# Antibody Fv substitutions against a Lactobacillus acyl carrier protein

The binder covers a surface of the Lactobacillus acyl carrier protein formed by short helical stretches and their neighboring loops, where acidic side chains lie among hydrophobic ones. All structures and binding effects here come from computation, and none of these antibodies has been made or assayed.

Target sequence: MKDKLIEILKENLEIDDDTLRTINSKTILFGPLTETGFDSIDAMAYIAGLRREFNIPNDQNITLDNIISIEATTNWLKEKKYAI

Starting Fv: VH: QVQLKQSGPGLVQPSQSLSITCTVSGFTFTLYSFHWVRQSPGKGLEWLGVIDRVGITTYNTPFTSRLSINKDNSKSQVFFKMNSLQSNDTAIYYCARSYGSYNPLLDYWGQGTLVTVSA VL: DILLTQSPVILSVSPGERVSFSCRASQSVSKFLHWYQQRTNGSPRLLIKYASTVLSGIPSRFSGSGSGTDFTLSINSVESEDIADYYCQQSLTGLVTFGAGTKLELK

Predicted starting complex, target first:
Amino acid sequence: MKDKLIEILKENLEIDDDTLRTINSKTILFGPLTETGFDSIDAMAYIAGLRREFNIPNDQNITLDNIISIEATTNWLKEKKYAI
Amino acid sequence: QVQLKQSGPGLVQPSQSLSITCTVSGFTFTLYSFHWVRQSPGKGLEWLGVIDRVGITTYNTPFTSRLSINKDNSKSQVFFKMNSLQSNDTAIYYCARSYGSYNPLLDYWGQGTLVTVSA
Amino acid sequence: DILLTQSPVILSVSPGERVSFSCRASQSVSKFLHWYQQRTNGSPRLLIKYASTVLSGIPSRFSGSGSGTDFTLSINSVESEDIADYYCQQSLTGLVTFGAGTKLELK
Repeated sequence: MKDKLIEILKENLEIDDDTLRTINSKTILFGPLTETGFDSIDAMAYIAGLRREFNIPNDQNITLDNIISIEATTNWLKEKKYAI
Repeated sequence: QVQLKQSGPGLVQPSQSLSITCTVSGFTFTLYSFHWVRQSPGKGLEWLGVIDRVGITTYNTPFTSRLSINKDNSKSQVFFKMNSLQSNDTAIYYCARSYGSYNPLLDYWGQGTLVTVSA
Repeated sequence: DILLTQSPVILSVSPGERVSFSCRASQSVSKFLHWYQQRTNGSPRLLIKYASTVLSGIPSRFSGSGSGTDFTLSINSVESEDIADYYCQQSLTGLVTFGAGTKLELK
């Protein structure tokens, strides 16, 4: 799961290798106090990537808290039955 | 390949305006904020201001009355204008980029524009 | 405004020696402290971001450490190409500030 979500980040955001190396499952991905520097525009791109990869309907609400980290995204996908 | 290319004058008369254009390539222009920094022998590196991804500007306090930063997304260009130059404004002026809007991290810089304000 | 104090002003060393550059902030900047190299007639070059993350393409002899107010840039075996000025920069607030720099020279 982590590797799949990392690939979604790489494919949908402009992210350098230096930043990728700092990301673990608990890393806070979006917001002003992050080492990623990702903002709400980046969060929307990540969500779009998630919808494509996991076939998430456009009317399914996805909040920042649901996707704030790789761990949060993983737990949310399992809770909603989009992943096993 | 990331490039920031600067243009503009080298010699400026006192009280005149300075204009520098930073033309960029090799990356998605609209995802970045663009900063202006100058460097002088007496003051080292001095941050002047920024224009963010959505066009909001922030200027360093001493420059708020005479500095204007603008951009043109369609041309991938950033424009720096500073009015009322004096001799202590003699410096090398740089444009630099940072990703997003948070925590400015100036990962690529222009080549610099040497500006000399004559006596 | 956050003041960044770099010391020493000048470092004079022999090739192959280990050197350390100090940057001290007047108040905590957490890990939002970055290091730049500037060679003669060159533009600043980002070396290290967020105190300790070394950028791709930077030689492995460079490292950074610290958080809060005290930060260190280190070169574990100085080479002639490392002759340059070194600057720290904070990014915690919306206002960017730089240290005054440390000049590295070879004996």

Numbering runs sequentially along each chain, not by an antibody scheme. Binder residues are marked VH or VL. Each variant is built on and compared with the baseline, the best design up to that point.

## 1. VH T28Y and VH S101P

With VH T28Y in CDR-H1 and VH S101P in CDR-H3, predicted binding is weaker. Tyrosine adds bulk, and proline removes a backbone hydrogen-bond donor. Neither the starting Fv nor this variant docks reliably, so contacts cannot explain the difference.

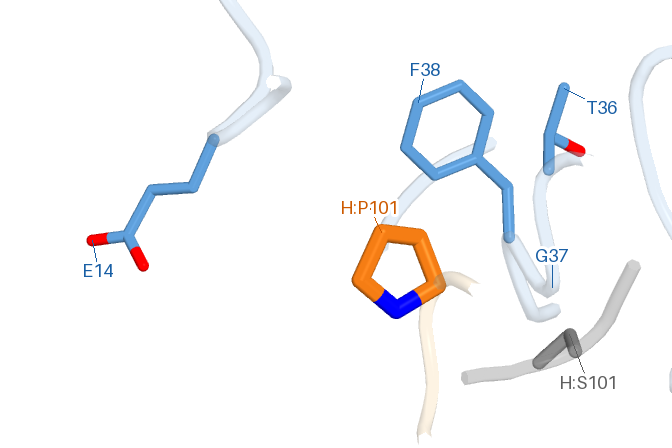
VH S101P is shown with target E14, T36, G37 and F38, the old binder overlaid on the new pose, with the old side chain gray, the new one orange and target residues blue. Each close-up shows one of several predicted models, with close polar atoms joined by dashes; the discussion ignores those that don't recur across predictions.

## 2. VH N103P and VH P104W

The CDR-H3 pair VH N103P and VH P104W is predicted to bind worse. Shifting the proline and adding a large indole could reshape the loop, but the placement of the Fv is too uncertain to tell.

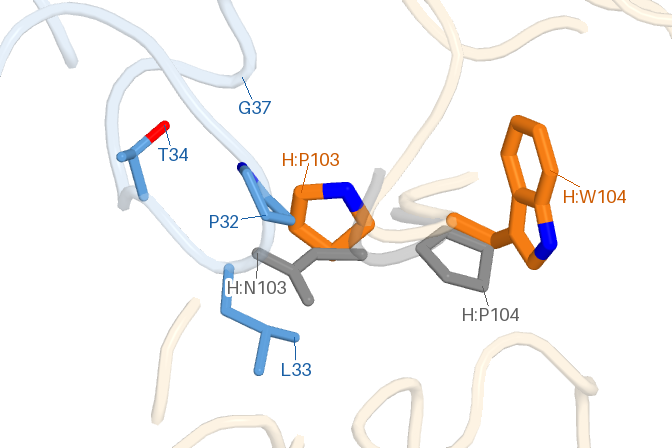
VH N103P and VH P104W are shown with target P32, L33, T34 and G37.

## 3. VL K49Y and VL Y50I

Combining framework VL K49Y with VL Y50I in CDR-L2 gives weaker predicted binding. Losing a positive charge may be unhelpful against an acidic target, although no dependable model supports that inference.

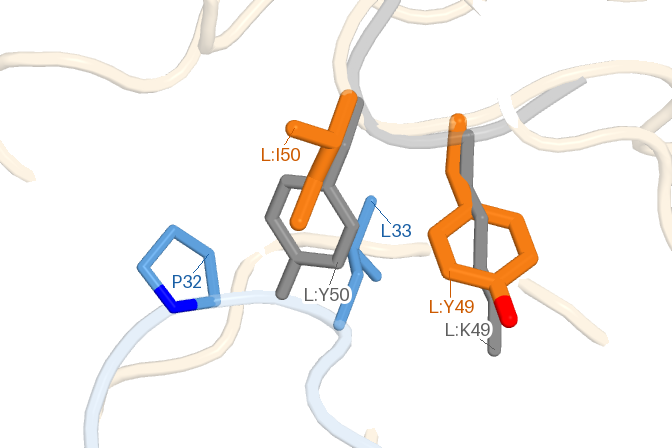
VL K49Y and VL Y50I are shown with target P32 and L33, the old binder overlaid on the new pose.

## 4. VH L31P and VL T53I

For VH L31P in CDR-H1 with VL T53I in CDR-L2, predicted binding is weaker. Proline restricts the backbone and isoleucine replaces a hydroxyl with hydrocarbon. Their effects on the interface are unresolved.

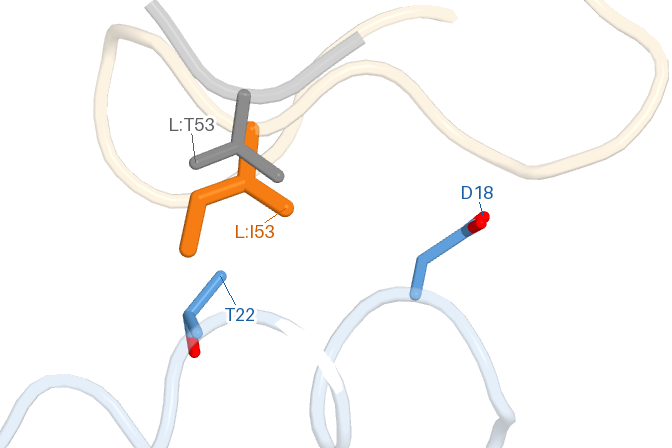
VL T53I is shown with target D18 and T22.

## 5. VH Y32W, VH Y99F and VL F32Y

A variant carrying VH Y32W, VH Y99F and VL F32Y, in CDR-H1, CDR-H3 and CDR-L1 respectively, is predicted to bind worse. Each exchanges one aromatic ring for another without adding charge, and no clear binding mode emerges.

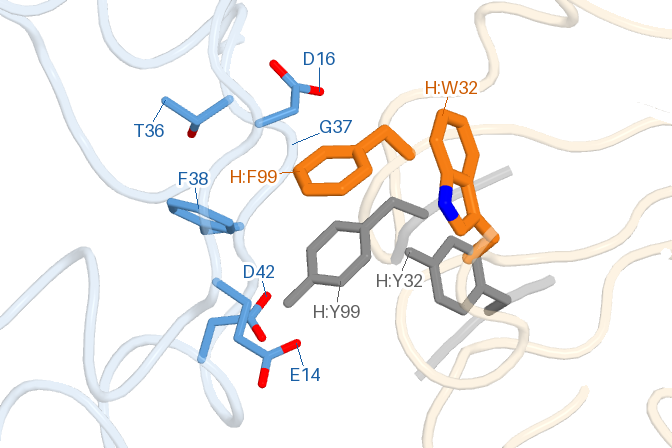
VH Y99F and VH Y32W are shown with target E14, D16, F38 and D42.

## 6. VH L31Y, VH Y102R and VL F32Y

When VH L31Y in CDR-H1, VH Y102R in CDR-H3 and VL F32Y in CDR-L1 are combined, predicted binding is weaker. Despite the added positive charge, docking remains ambiguous and offers no explanation. The starting Fv is still the baseline.

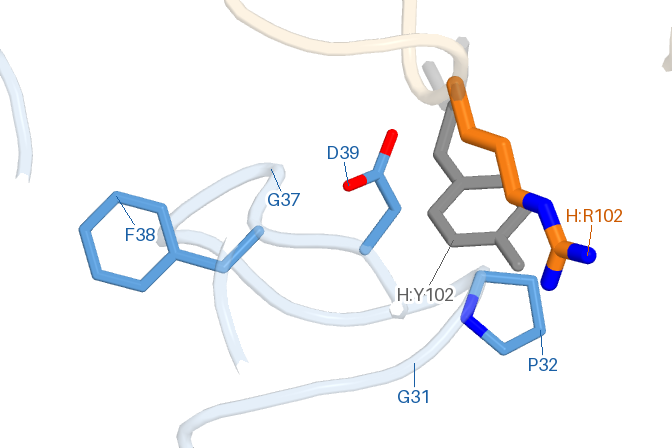
VH Y102R is shown with target G31, P32, F38 and D39.

## 7. VH Y99R

With VH Y99R alone in CDR-H3, predicted binding is stronger, and the Fv now takes a defined position. The arginine forms a salt bridge with target D42 and a hydrogen bond to the backbone of target E14. Its long, positive side chain plausibly anchors the loop among these oxygens as neutral tyrosine cannot. This variant becomes the baseline.

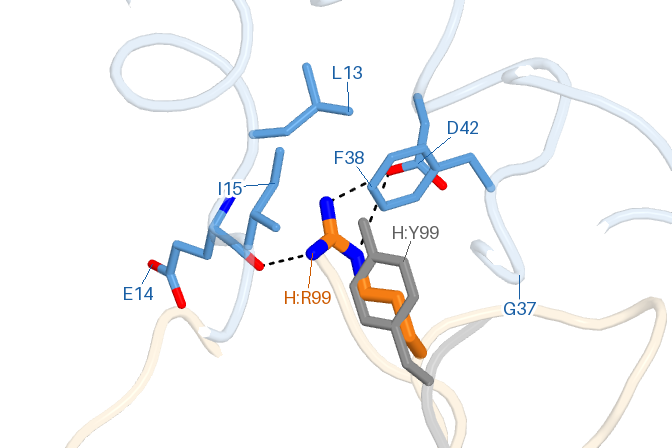
VH Y99R is shown with target L13, E14, F38 and D42.

## 8. VH T28I, VH Y102P and VL Y50G

Together, VH T28I, VH Y102P and VL Y50G in CDR-H1, CDR-H3 and CDR-L2 are predicted to bind far worse. In the baseline, VH T28 hydrogen-bonds to target E14, VH Y102 rests against target G31, P32 and D39, and VL Y50 lies against target E35. The variant gives up the threonine hydroxyl and both rings, and no longer docks reliably. The loss cannot be assigned to any one substitution.

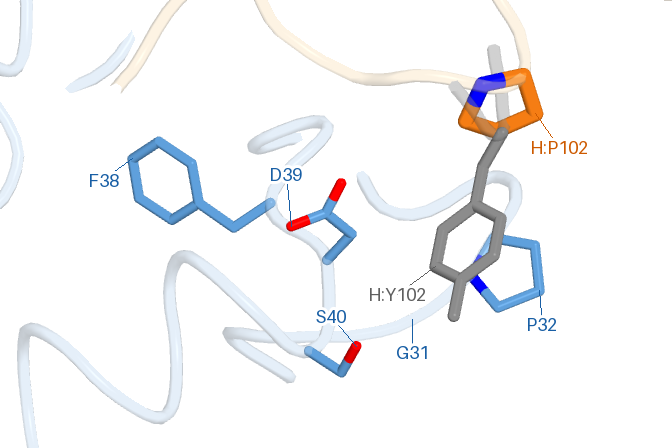
VH Y102P is shown with target G31, P32, D39 and S40.

## 9. VH L31K and VH R99Y

Pairing VH L31K in CDR-H1 with the CDR-H3 reversion VH R99Y makes predicted binding weaker. VH L31 packs against target E14 in the baseline, while VH R99 engages the backbone of that residue and the carboxylate of target D42. The variant has no well-defined placement. This fits the value of the arginine in variant 7, and a lysine in CDR-H1 apparently cannot compensate.

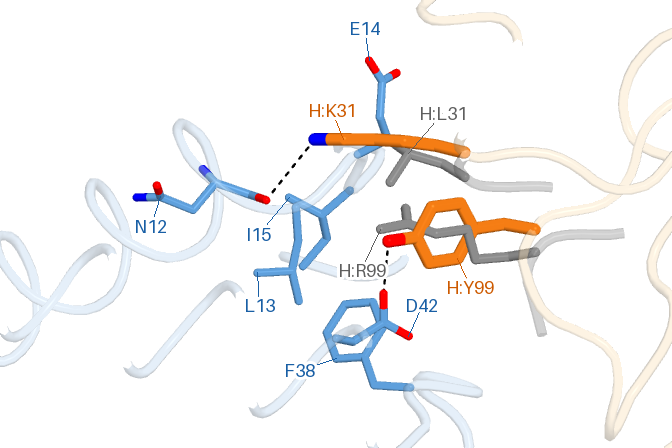
VH R99Y and VH L31K are shown with target L13, E14, F38 and D42.

## 10. VH V54L and VH Y102T

VH V54L in CDR-H2 with VH Y102T in CDR-H3 leaves predicted binding about the same. Leucine packs against target I41, which valine only grazes. Threonine keeps the tyrosine's contact with target P32 but loses target G31 and D39, while VL K31 gains packing on target E35. These gains and losses may cancel. Neither substitution is kept.

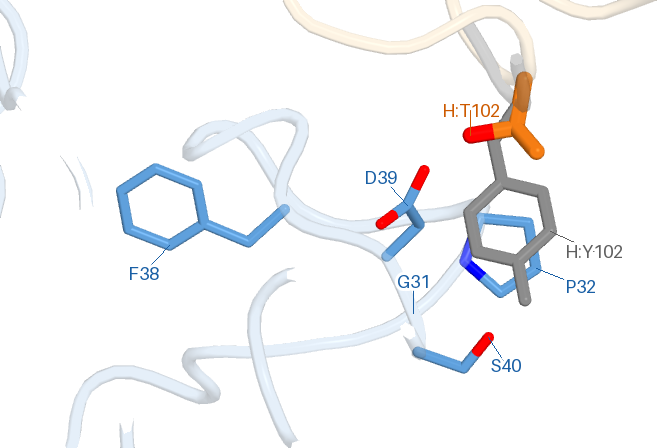
VH Y102T is shown with target G31, P32, D39 and S40.

## 11. VH R53M

With the single CDR-H2 substitution VH R53M, predicted binding is far weaker. The arginine forms salt bridges with target D39 and D42 and lies against target I41; with methionine, the model no longer places the Fv reliably. Methionine offers a long hydrophobic chain but no charge, which suggests that pairing with the aspartates is the main contribution here.

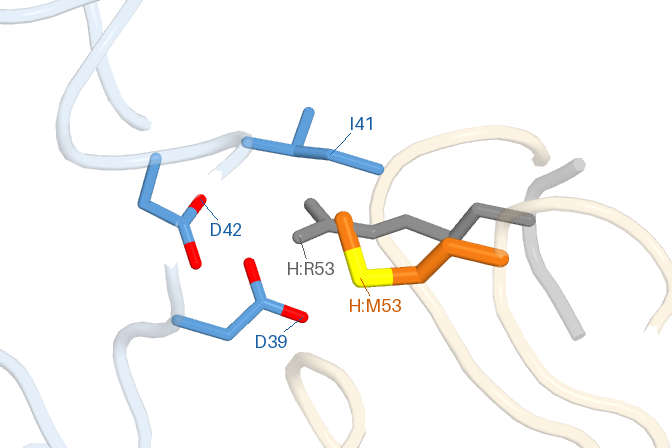
VH R53M is shown with target D39, I41 and D42.

## 12. VH P104R and VL V29I

The variant with VH P104R in CDR-H3 and VL V29I in CDR-L1 is predicted to bind far better. Neither position contacts the target consistently, before or after, so direct interactions do not explain the result. Elsewhere, VH R53 gains packing on target D39 and VH N103 on target G37. Altered loop shape or added positive charge may contribute. Both substitutions enter the baseline.

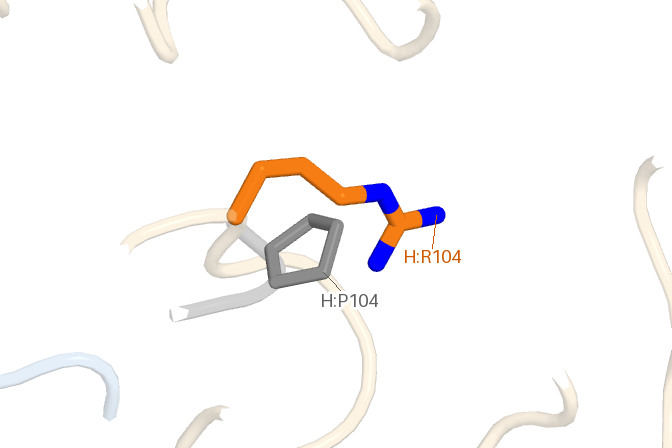
VH P104R is shown, with no target residue close enough to be drawn.

## 13. VH Y32L and VL S56A

For VH Y32L in CDR-H1 with VL S56A in CDR-L2, predicted binding is much weaker. Alanine keeps the backbone hydrogen bond to target D18 but lacks the serine hydroxyl that bonds to target D18 and R21. Leucine loses the tyrosine's marginal contact with target E14.

The backbone hydrogen bond from VH T28 to target E14 also disappears, as does the packing of VH R53 on target D39 and VH R99 on target F38. This suggests a wider disturbance, which either substitution could cause.

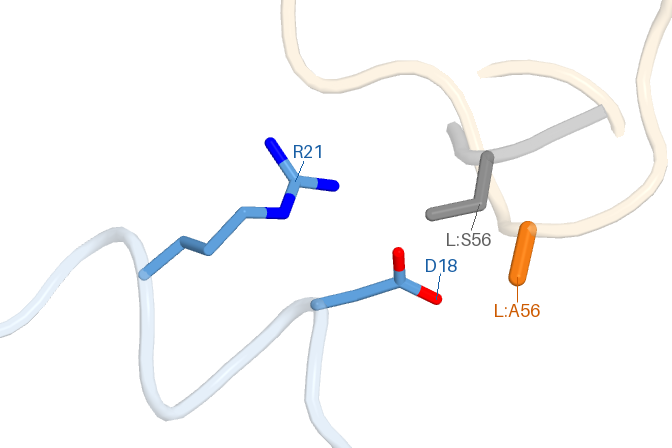
VL S56A is shown with target D18 and R21.

## 14. VH I56T, VH S101N and VL T53Q

Introducing VH I56T, VH S101N and VL T53Q, in CDR-H2, CDR-H3 and CDR-L2, makes predicted binding stronger. Glutamine hydrogen-bonds to target E35, whereas the shorter threonine only brushes target T22. Asparagine keeps the packing and backbone hydrogen bond to target D39, but not the serine's side-chain bond. VH position 56 has no persistent target contact in either form. The glutamine's reach is a plausible cause, though it is not isolated. All three are carried forward.

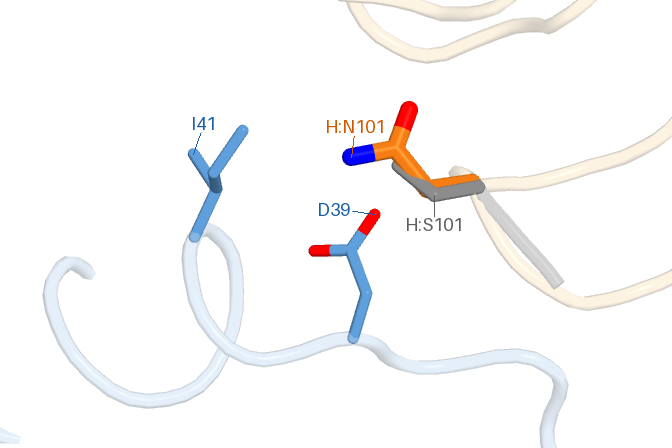
VH S101N is shown with target D39 and I41.

## 15. VH V54D

After VH V54D in CDR-H2, predicted binding is essentially unchanged. The valine's slight contact with target I41 disappears, and VH N101 stops packing on target D39. Tolerance of an acidic residue suggests that this position is peripheral. The baseline keeps valine.

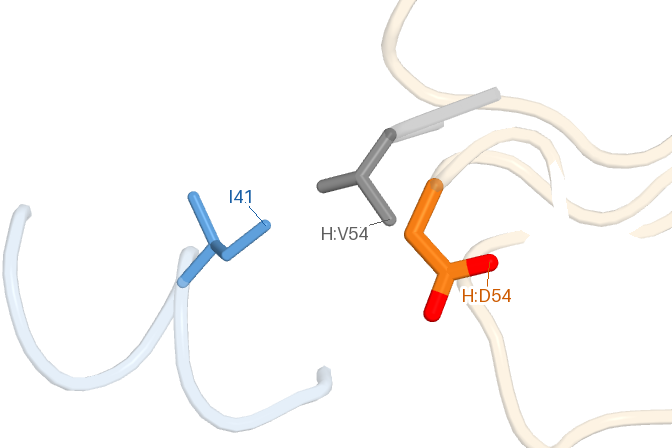
VH V54D is shown with target I41.

## The final design and what the target favors

The best design is variant 14, carrying VH I56T, Y99R, S101N and P104R with VL V29I and T53Q. It is predicted to bind far better than the starting Fv, with moderate confidence in the modelled interface.

Final Fv: VH: QVQLKQSGPGLVQPSQSLSITCTVSGFTFTLYSFHWVRQSPGKGLEWLGVIDRVGTTTYNTPFTSRLSINKDNSKSQVFFKMNSLQSNDTAIYYCARSRGNYNRLLDYWGQGTLVTVSA VL: DILLTQSPVILSVSPGERVSFSCRASQSISKFLHWYQQRTNGSPRLLIKYASQVLSGIPSRFSGSGSGTDFTLSINSVESEDIADYYCQQSLTGLVTFGAGTKLELK

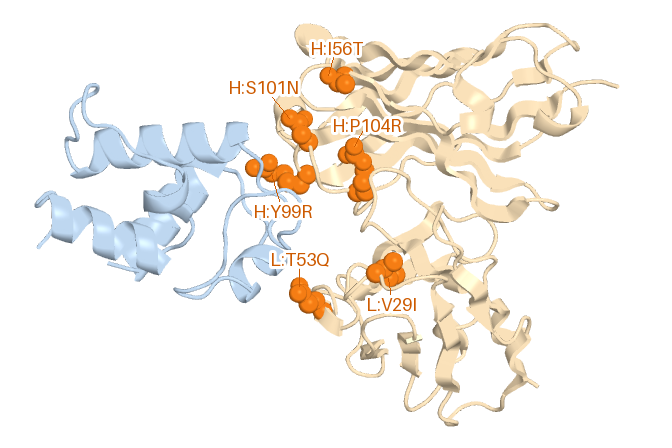
The whole final complex is shown with the target pale blue, the binder pale orange and the side chains that differ from the start as orange spheres.

The predictions most clearly favor arginine at VH 53, facing target D39 and D42, and at VH 99, pairing with target D42 and packing on target F38. Around them, the model favors polar partners for other carboxylates: VH T28 for target E14, the VH N101 backbone for target D39, VL K31 and Q53 for target E35, and VL S56 for target D18. VH Y102 and VL F32 and Y50 supply aromatic packing on the target loop from G31 to E35, while VL K49 hydrogen-bonds to target T19. VH R104 and VL I29 are favored as a pair despite lacking steady contacts.

The predictions argue against neutral replacements for the arginines at VH 53 and 99 and, less specifically, against combinations that strip interface hydroxyls and rings. VH 54 appears permissive, and VH D107 remains close to the like-charged target D16, a possible repulsion that no variant addresses. Overall, the modelled interface favors positive charge placed precisely at the target's aspartates, surrounded by hydrogen-bond donors.